Side-chain changes in a minibinder against a DnaB-like N-terminal domain

The target is a DNA helicase DnaB-like N-terminal domain-containing protein from Paraburkholderia, and the sequence may cover only one domain of it.

Target sequence: MIRFEDDARTRGEQLVLRSILLGYPLAQFDWRSLRAKDFAHDLHGRIFQHACELLNAHVAPDPAAMLASIRNEDCGCGMRDIAEYLAWLVGSDPYFSKDRIEALAAFLDALCNQREAEVQTEAKRRGK

Starting binder, 67 residues: SRKEIRKLIKIYKKLIKIYEEIKKELEEIEEKEGGEEREEIEKQLFKTRRIIVILKIKLFLANEDLQ

Backbone model:
């Protein structure tokens, strides 16, 4: 079974993926600017990227479509392990509360701010 | 066995259809209700969505085992 350390960054990334899998609309967040490389865990970024690609193709990112899309890209993990991880993500959070929606919003905002700061820092270095 | 896997696939497909119908009914009720009753429906919708996702993943794994 795929496992990560339990820390705030990991929990935030897991919440994003859980929300996508459960079909909760992310429309109340500016998540469209978020990219796969903004995730600390490569696997989480790849799962997010596949969901985005499906949405851009006007295909619902249900679990079957997600797993089929992931299979076409070598993620370094077996498909059974990835499928079981997605099931764990959904099953380990028995209630999607208002507090979790607020935490998701805060997490997405923090990621966007971090990305903008990194872009600005790199631009200053290159423009010296 | 492959025969047992095919039986599981049929069961998962039937269960998914049932829970999708339950989800649709709960969504219609949610639109009509307010206050505490809407909150209870939202909790039931969450549980129903979770079950559907888990069943779809189990269906994927059963199809993989058939291959």
């Amino acid at each position: 079974m795929i496992r990560f350390e339990d820390d705030a960054r990991t929990r935030g990334e897991q919440l994003v993926l859980r929300s996508i899998l459960l079909g909760y609309p992310l429309a109340q967040f500016d998540w469209r600017s978020l990219r796969a490389k903004d995730f600390a865990h490569d696997l989480h970024g790849r799962i997010f990227q596949h969901a985005c690609e499906l949405l851009n193709a006007h295909v619902a990112p249900d679990p079957a479509a997600m797993l089929a899309s992931i299979r076409n890209e070598d993620c370094g993990c077996g498909m059974r392990d990835i499928a079981e991880y997605l099931a764990w993500l959904v099953g380990s959070d028995p209630y999607f509360s208002k507090d979790r929606i607020e935490a998701l919003a805060a997490f997405l905002d923090a990621l966007c701010n971090q990305r903008e700061a990194e872009v600005q820092t790199e631009a200053k270095r290159r423009g010296k | 066995s492959r025969k047992e896997i095919r039986k599981l696939i049929k069961i998962y497909k039937k269960l998914i259809k049932i829970y999708e119908e339950i989800k649709k009914e709960l969504e219609e009720i949610e639109e009509k209700e307010g206050g505490e009753e809407r909150e209870e429906i939202e909790k039931q919708l969450f549980k129903t969505r979770r079950i559907i996702v888990i069943l779809k993943i189990k269906l994927f794994l059963a199809n993989e085992d058939l291959q």

The site combines a largely nonpolar patch (target L22, P63, L67, A83, L86, A87 and V90), a loop carrying P94, Y95 and F96, and the charged residues D62, R71 and R80. The binder lays its second helix across this surface. All structures, and all judgments of whether a change strengthens, weakens or preserves binding, are computed rather than measured. Every change is to the binder, and each variant is built from and compared with the running best, initially the starting design.

(1) With L61I, the binder is predicted to bind less tightly. Binder L61 rests against target R80 and A83, whereas isoleucine reaches only A83, and binder R49 also leaves target L22. Branching nearer the backbone may leave the side chain poorly shaped to meet R80. L61 stays.

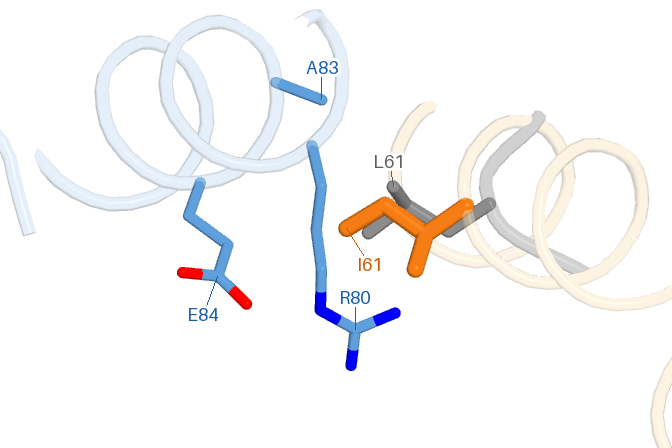
L61I beside target R80, A83 and E84, with the old side chain gray, the new one orange and target residues blue. Each close-up shows one of several predicted models, with close polar atoms joined by dashes; the text goes by what most predictions agree on, which may be fewer bonds.

(2) Against the running best, R50M likely loses on predicted binding. Methionine keeps the arginine's contacts with target V90 and P94 but not its hydrogen bond to the P94 backbone, and binder R49 loses touch with target L22. A long side chain with a polar tip may better suit this loop edge, so R50 remains.

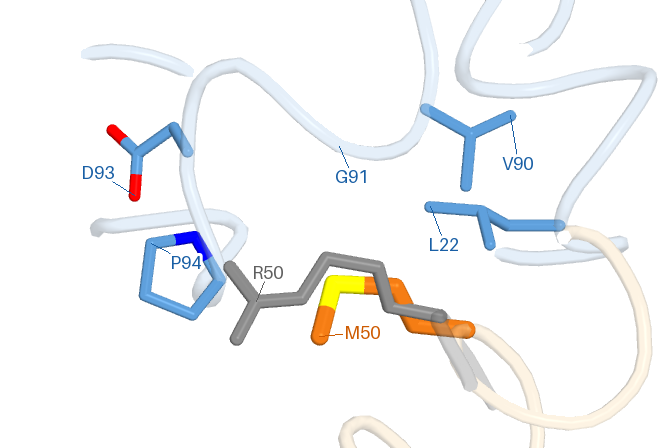
R50M with target V90, P94 and nearby residues.

(3) If the binder carries F60W, it is expected to bind more strongly. Both rings lie against target L67 and A83, but tryptophan meets M79 in place of R71. The larger ring plausibly covers this nonpolar patch better, although binder V53 loses contact with target P63. This variant becomes the running best.

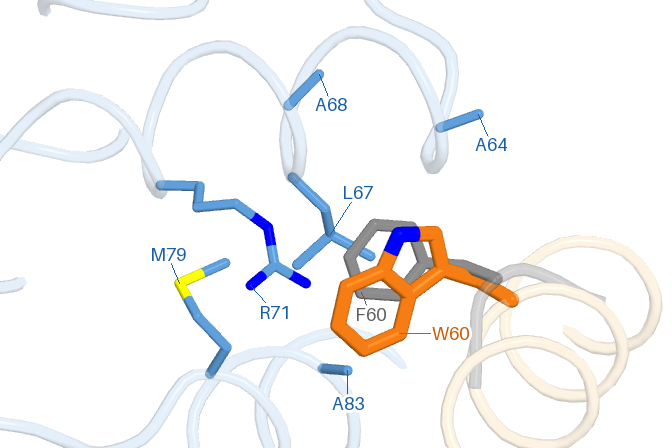
F60W among target L67, R71, M79 and A83.

(4) With L61K, the modelled binder appears to hold the target less tightly. Lysine only grazes target R80, A83 and E84, giving up leucine's firm contact and bringing a positive charge near R80. Added contacts from binder K43 to target Y95 and binder R50 to target G91 evidently do not compensate, and the change is dropped.

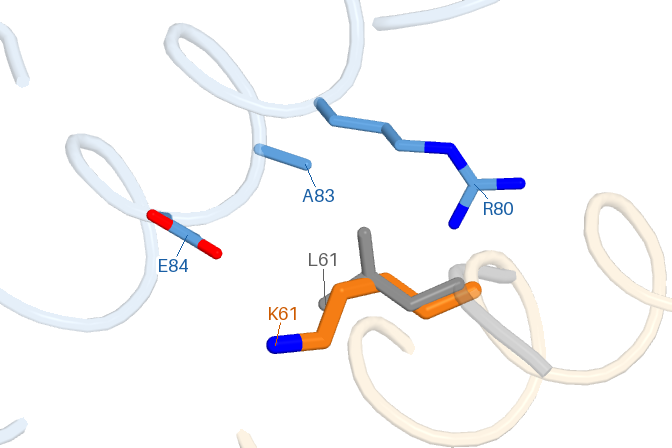
L61K next to target R80, A83 and E84.

(5) Against the running best, K56S is predicted to lose by a wide margin. Serine still touches target P63 but cannot replace the lysine's salt bridge with D62. Binder V53 regains P63, while binder R50 loses a hydrogen bond that it makes to the target D93 backbone in the running best. The missing charge pair is the likeliest cause, and K56 is retained.

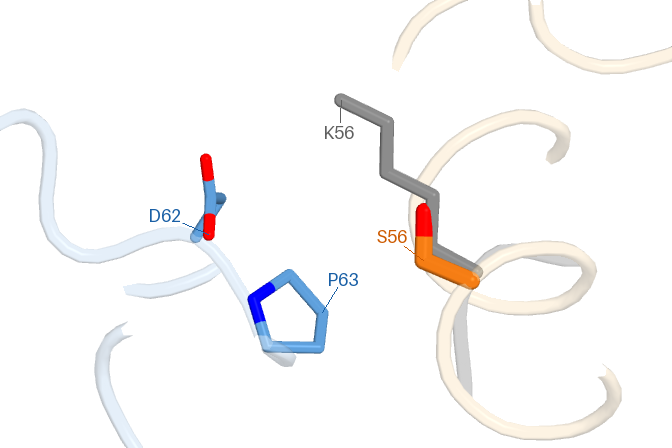
K56S with target D62 and P63.

(6) If F46I is introduced, the binder is expected to bind much less strongly. Binder F46 sits against target L22, Y95 and F96, whereas isoleucine merely brushes R18. Binder R50 also shifts from target V90 to L22 and approaches the like-charged R18. A ring at position 46 seems necessary to engage the loop, and F46 stays.

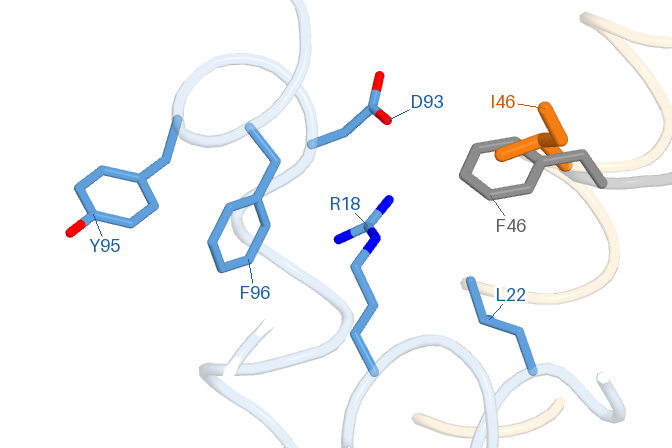
F46I with target R18, L22, Y95 and F96.

(7) With R50F+I54Y, predicted binding is far weaker. Binder F50 touches target L22, V90 and G91 but gives up P94 and the hydrogen bonds to the D93 and P94 backbone. Binder Y54 meets target A87 instead of V90, and the salt bridge from binder K56 to target D62 disappears. The rings may displace the helix, but their effects cannot be separated, and neither is kept.

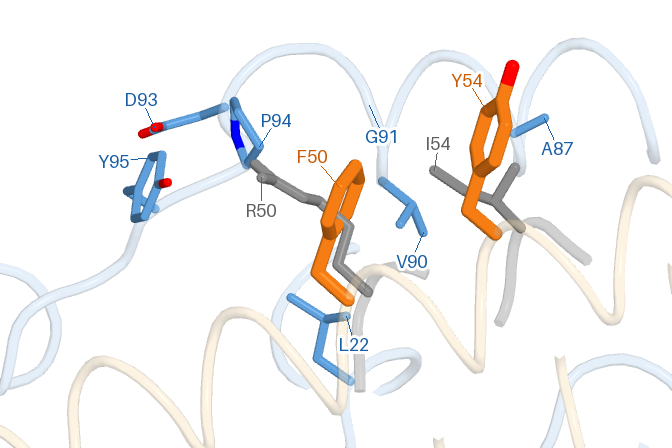
R50F+I54Y with target L22, A87, V90, G91, D93 and P94.

(8) Against the running best, F46I+L61E likely loses heavily on computed binding. The variant cannot be placed reliably on the target, so its contacts are unknown. It removes both the ring beside target L22, Y95 and F96 and the leucine beside R80 and A83. F46I is already very costly alone, leaving the role of L61E unresolved, and both changes are discarded.

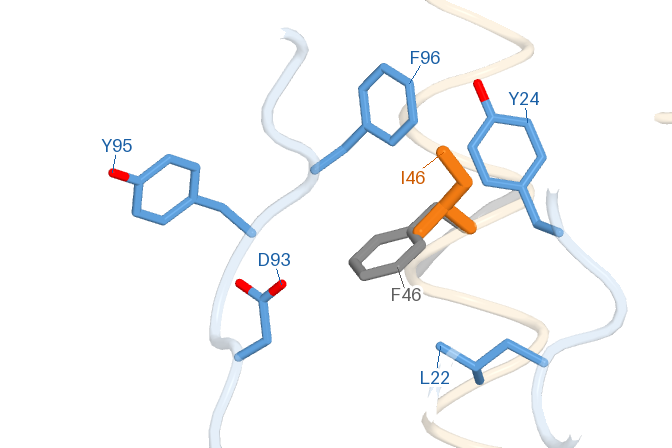
F46I near target L22, Y95 and F96, with the variant laid onto the earlier design's pose.

(9) If the binder takes F46M, it is predicted to bind far less strongly. Methionine retains target L22 but loses Y95 and F96. Binder R50 again nears target R18 and loses its hydrogen bond to the D93 backbone. A flexible, greasy chain apparently cannot substitute for a flat ring here, so the running best stands.

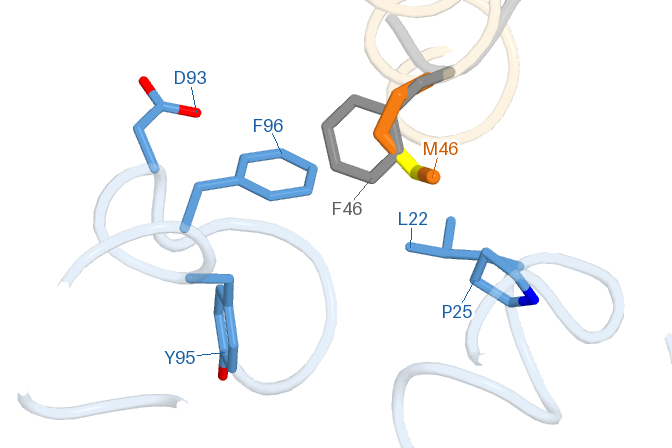
F46M with target L22, D93, Y95 and F96.

(10) With E27L+F46Y, the binder appears in the prediction to bind more tightly. Tyrosine keeps target L22, Y95 and F96, adds Y24, D93, P94 and R100, and hydrogen-bonds to the D93 backbone. Binder R50 loses its own bond to D93, while binder R49 gains one to the target L22 backbone. Position 27, in the first helix, makes no lasting target contact before or after. The contacts point toward the tyrosine, but no variant isolates it, and both changes are carried forward.

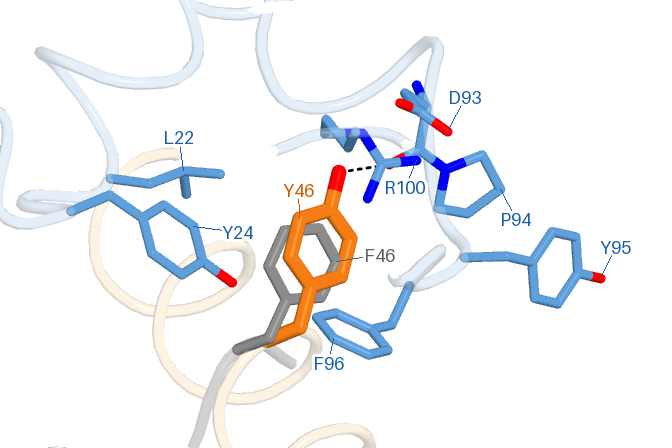
F46Y among target L22, Y24, D93, P94, Y95, F96 and R100.

(11) Against the running best, I57V likely ties on predicted binding. Valine keeps target P63, A83 and A87 but falls short of L86, and binder V53 loses target L22. A smaller branched side chain seems to fill enough of this space. With no clear gain, I57 remains.

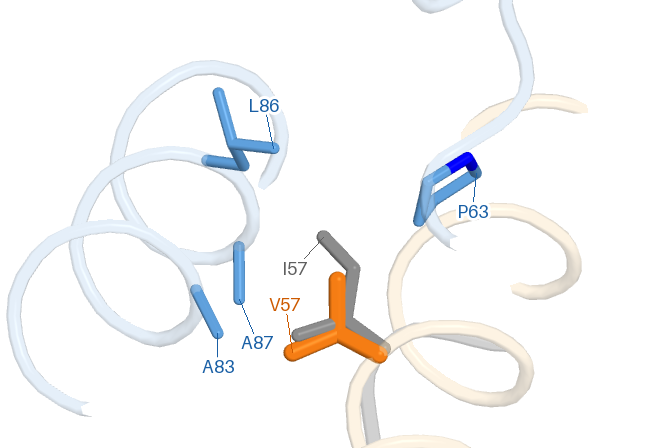
I57V with target P63, A83, L86 and A87.

(12) If W60F restores the original ring, the binder is expected to bind less strongly. Phenylalanine keeps target L67 and M79 but exchanges A83 for R71. Binder R50 gains hydrogen bonds to the target G91 and P94 backbone, and binder K43 loses target F96. As in variant 3, the larger ring appears to span the patch better, and W60 is kept.

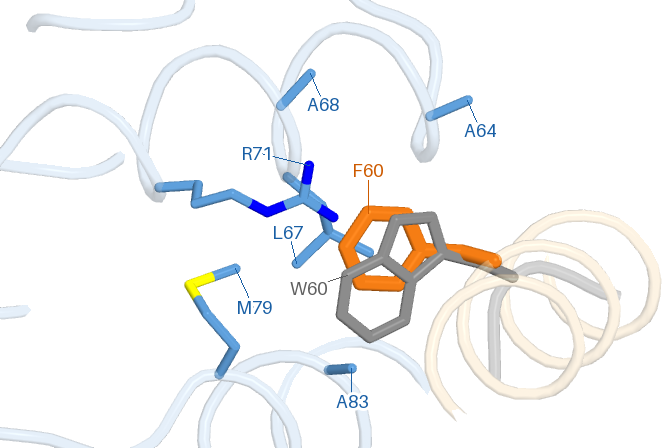
W60F among target L67, R71, M79 and A83.

(13) With L61F, modelled binding is much weaker. Phenylalanine keeps target R80 and A83 and adds E84, while binder W60 gains R80. Farther along the helix, binder K43 loses target F96 and binder Y46 loses target Y24. The local contacts do not explain the drop, though extra bulk may disturb how the helix sits. L61 stays.

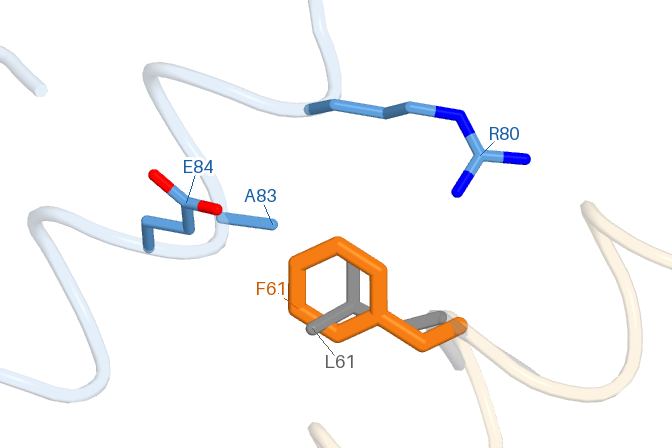
L61F next to target R80, A83 and E84.

(14) Against the running best, Y46Q+I54W is predicted to lose substantially. Glutamine touches target Y95 and F96 and hydrogen-bonds to the F96 backbone, but abandons the tyrosine's other partners. Binder W54 meets target A87 in place of V90. Also lost are the K43 contact with target F96, the R49 hydrogen bond to target L22 and the K56 salt bridge with target D62. Either change could be responsible, and neither is adopted.

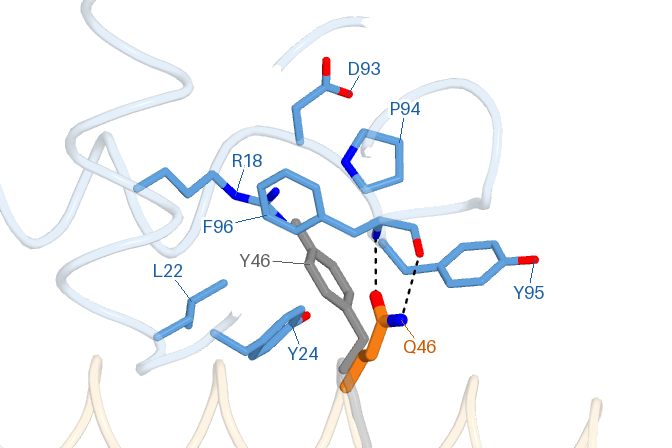
Y46Q with target L22, Y24, D93, P94, Y95 and F96.

(15) If I57M is made, the binder is expected to bind far less strongly. Binder I57 nestles among target P63, A83, L86 and A87, but the methionine variant yields no dependable binding arrangement. Since valine is tolerated, this space may need a compact, branched shape as well as nonpolar character. The change is rejected.

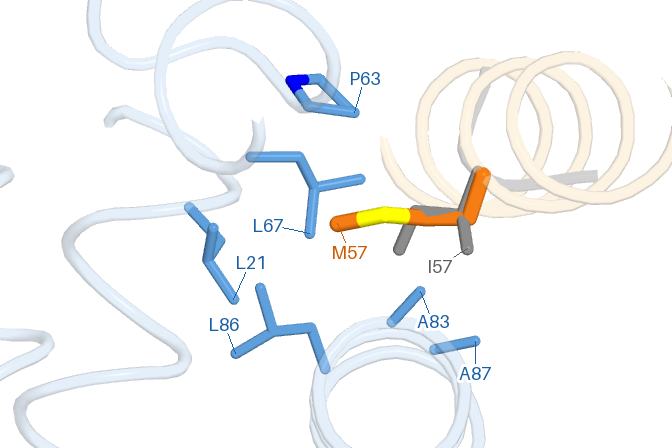
I57M with target P63, A83, L86 and A87.

(16) With R50W, the binder is predicted to bind much less tightly. Tryptophan keeps target V90 and P94, trades L22 for G91 and hydrogen-bonds to the V90 backbone. Binder K43 moves from target F96 to Y95, Y46 gains a hydrogen bond to target R18, and R49 loses its bond to target L22. R50 makes no hydrogen bond to the target in the running best, so its advantage may lie in its slender shape and charge. It is retained.

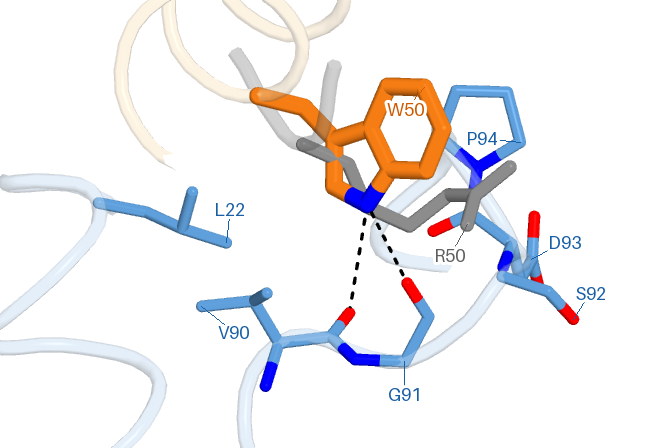
R50W with target L22, V90, G91 and P94.

(17) Against the running best, E42D likely draws on computed binding. Binder E42 only skims target F96, and the shorter aspartate keeps the charge without any persistent contact. Binder K43 also loses F96, at little apparent cost. Position 42 seems peripheral, and E42 stays.

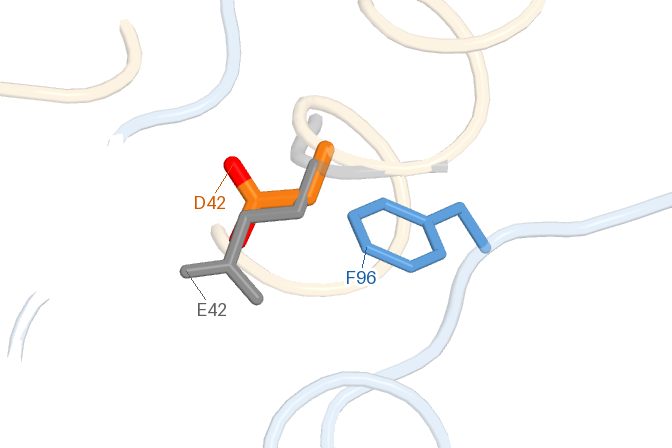
E42D near target F96.

(18) If E42L+I57K is introduced, the binder is expected to bind much less strongly. No trustworthy placement emerges from which to read contacts. Position 42 previously just grazes target F96, whereas position 57 sits among target P63, A83, L86 and A87. A charge in that nonpolar space is the more plausible cause, though neither change is tested alone. Both are dropped.

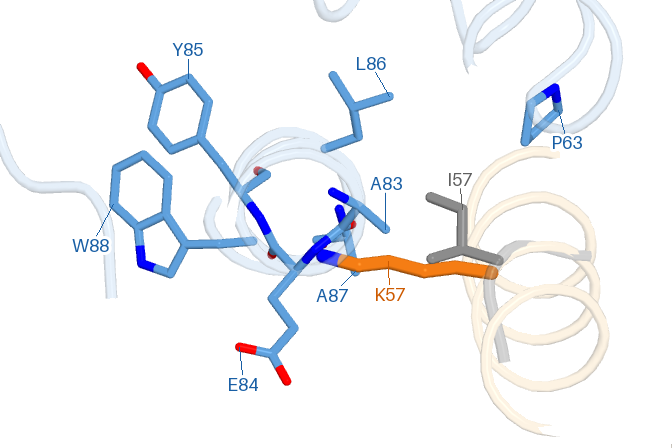
I57K near target P63, A83, L86 and A87, with the variant laid onto the earlier design's pose.

The best design overall is variant 10, which carries E27L+F46Y+F60W. It is predicted to bind far better than the starting design, with a confidently modelled interface.

Final sequence: SRKEIRKLIKIYKKLIKIYEEIKKELLEIEEKEGGEEREEIEKQLYKTRRIIVILKIKLWLANEDLQ

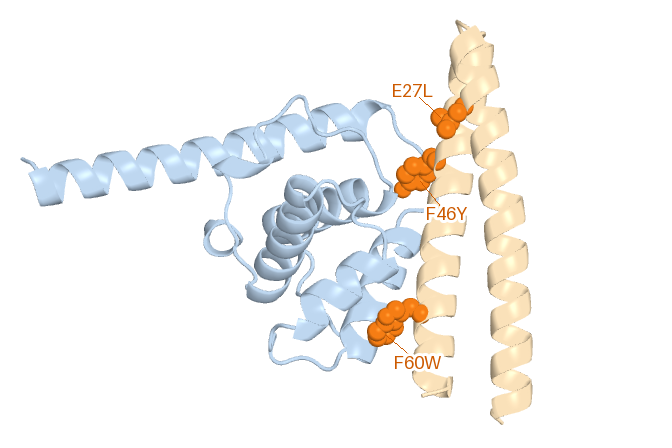
The final complex, with the target pale blue, the binder pale orange and side chains that differ from the start as orange spheres.

The predictions favor a helix anchored by aromatic side chains at binder positions 46 and 60. Position 46 needs a ring against target L22, Y95 and F96, and the best design uses a tyrosine that also bonds to the D93 backbone. Position 60 prefers tryptophan over target L67, M79 and A83. Compact nonpolar residues cover the middle: V53 and I54 on target V90, and isoleucine or valine at 57 among target P63, A83 and A87. Leucine is the best residue tried at 61, against target R80 and A83, and arginine the best at 50, beside target V90 and P94.

Complementary charges border these contacts. Binder K56 paired with target D62 appears especially valuable, while the salt bridges from binder E39, E64 and D65 to target K98, R71 and R80, respectively, are modelled but untested. The predictions argue against removing the ring at 46, replacing R50 with a nonpolar or aromatic residue, shortening K56 to serine, putting a long side chain at 57, or adding bulk, positive charge or earlier branching at 61. Large rings at 54 also warrant caution, although they appear only alongside other changes.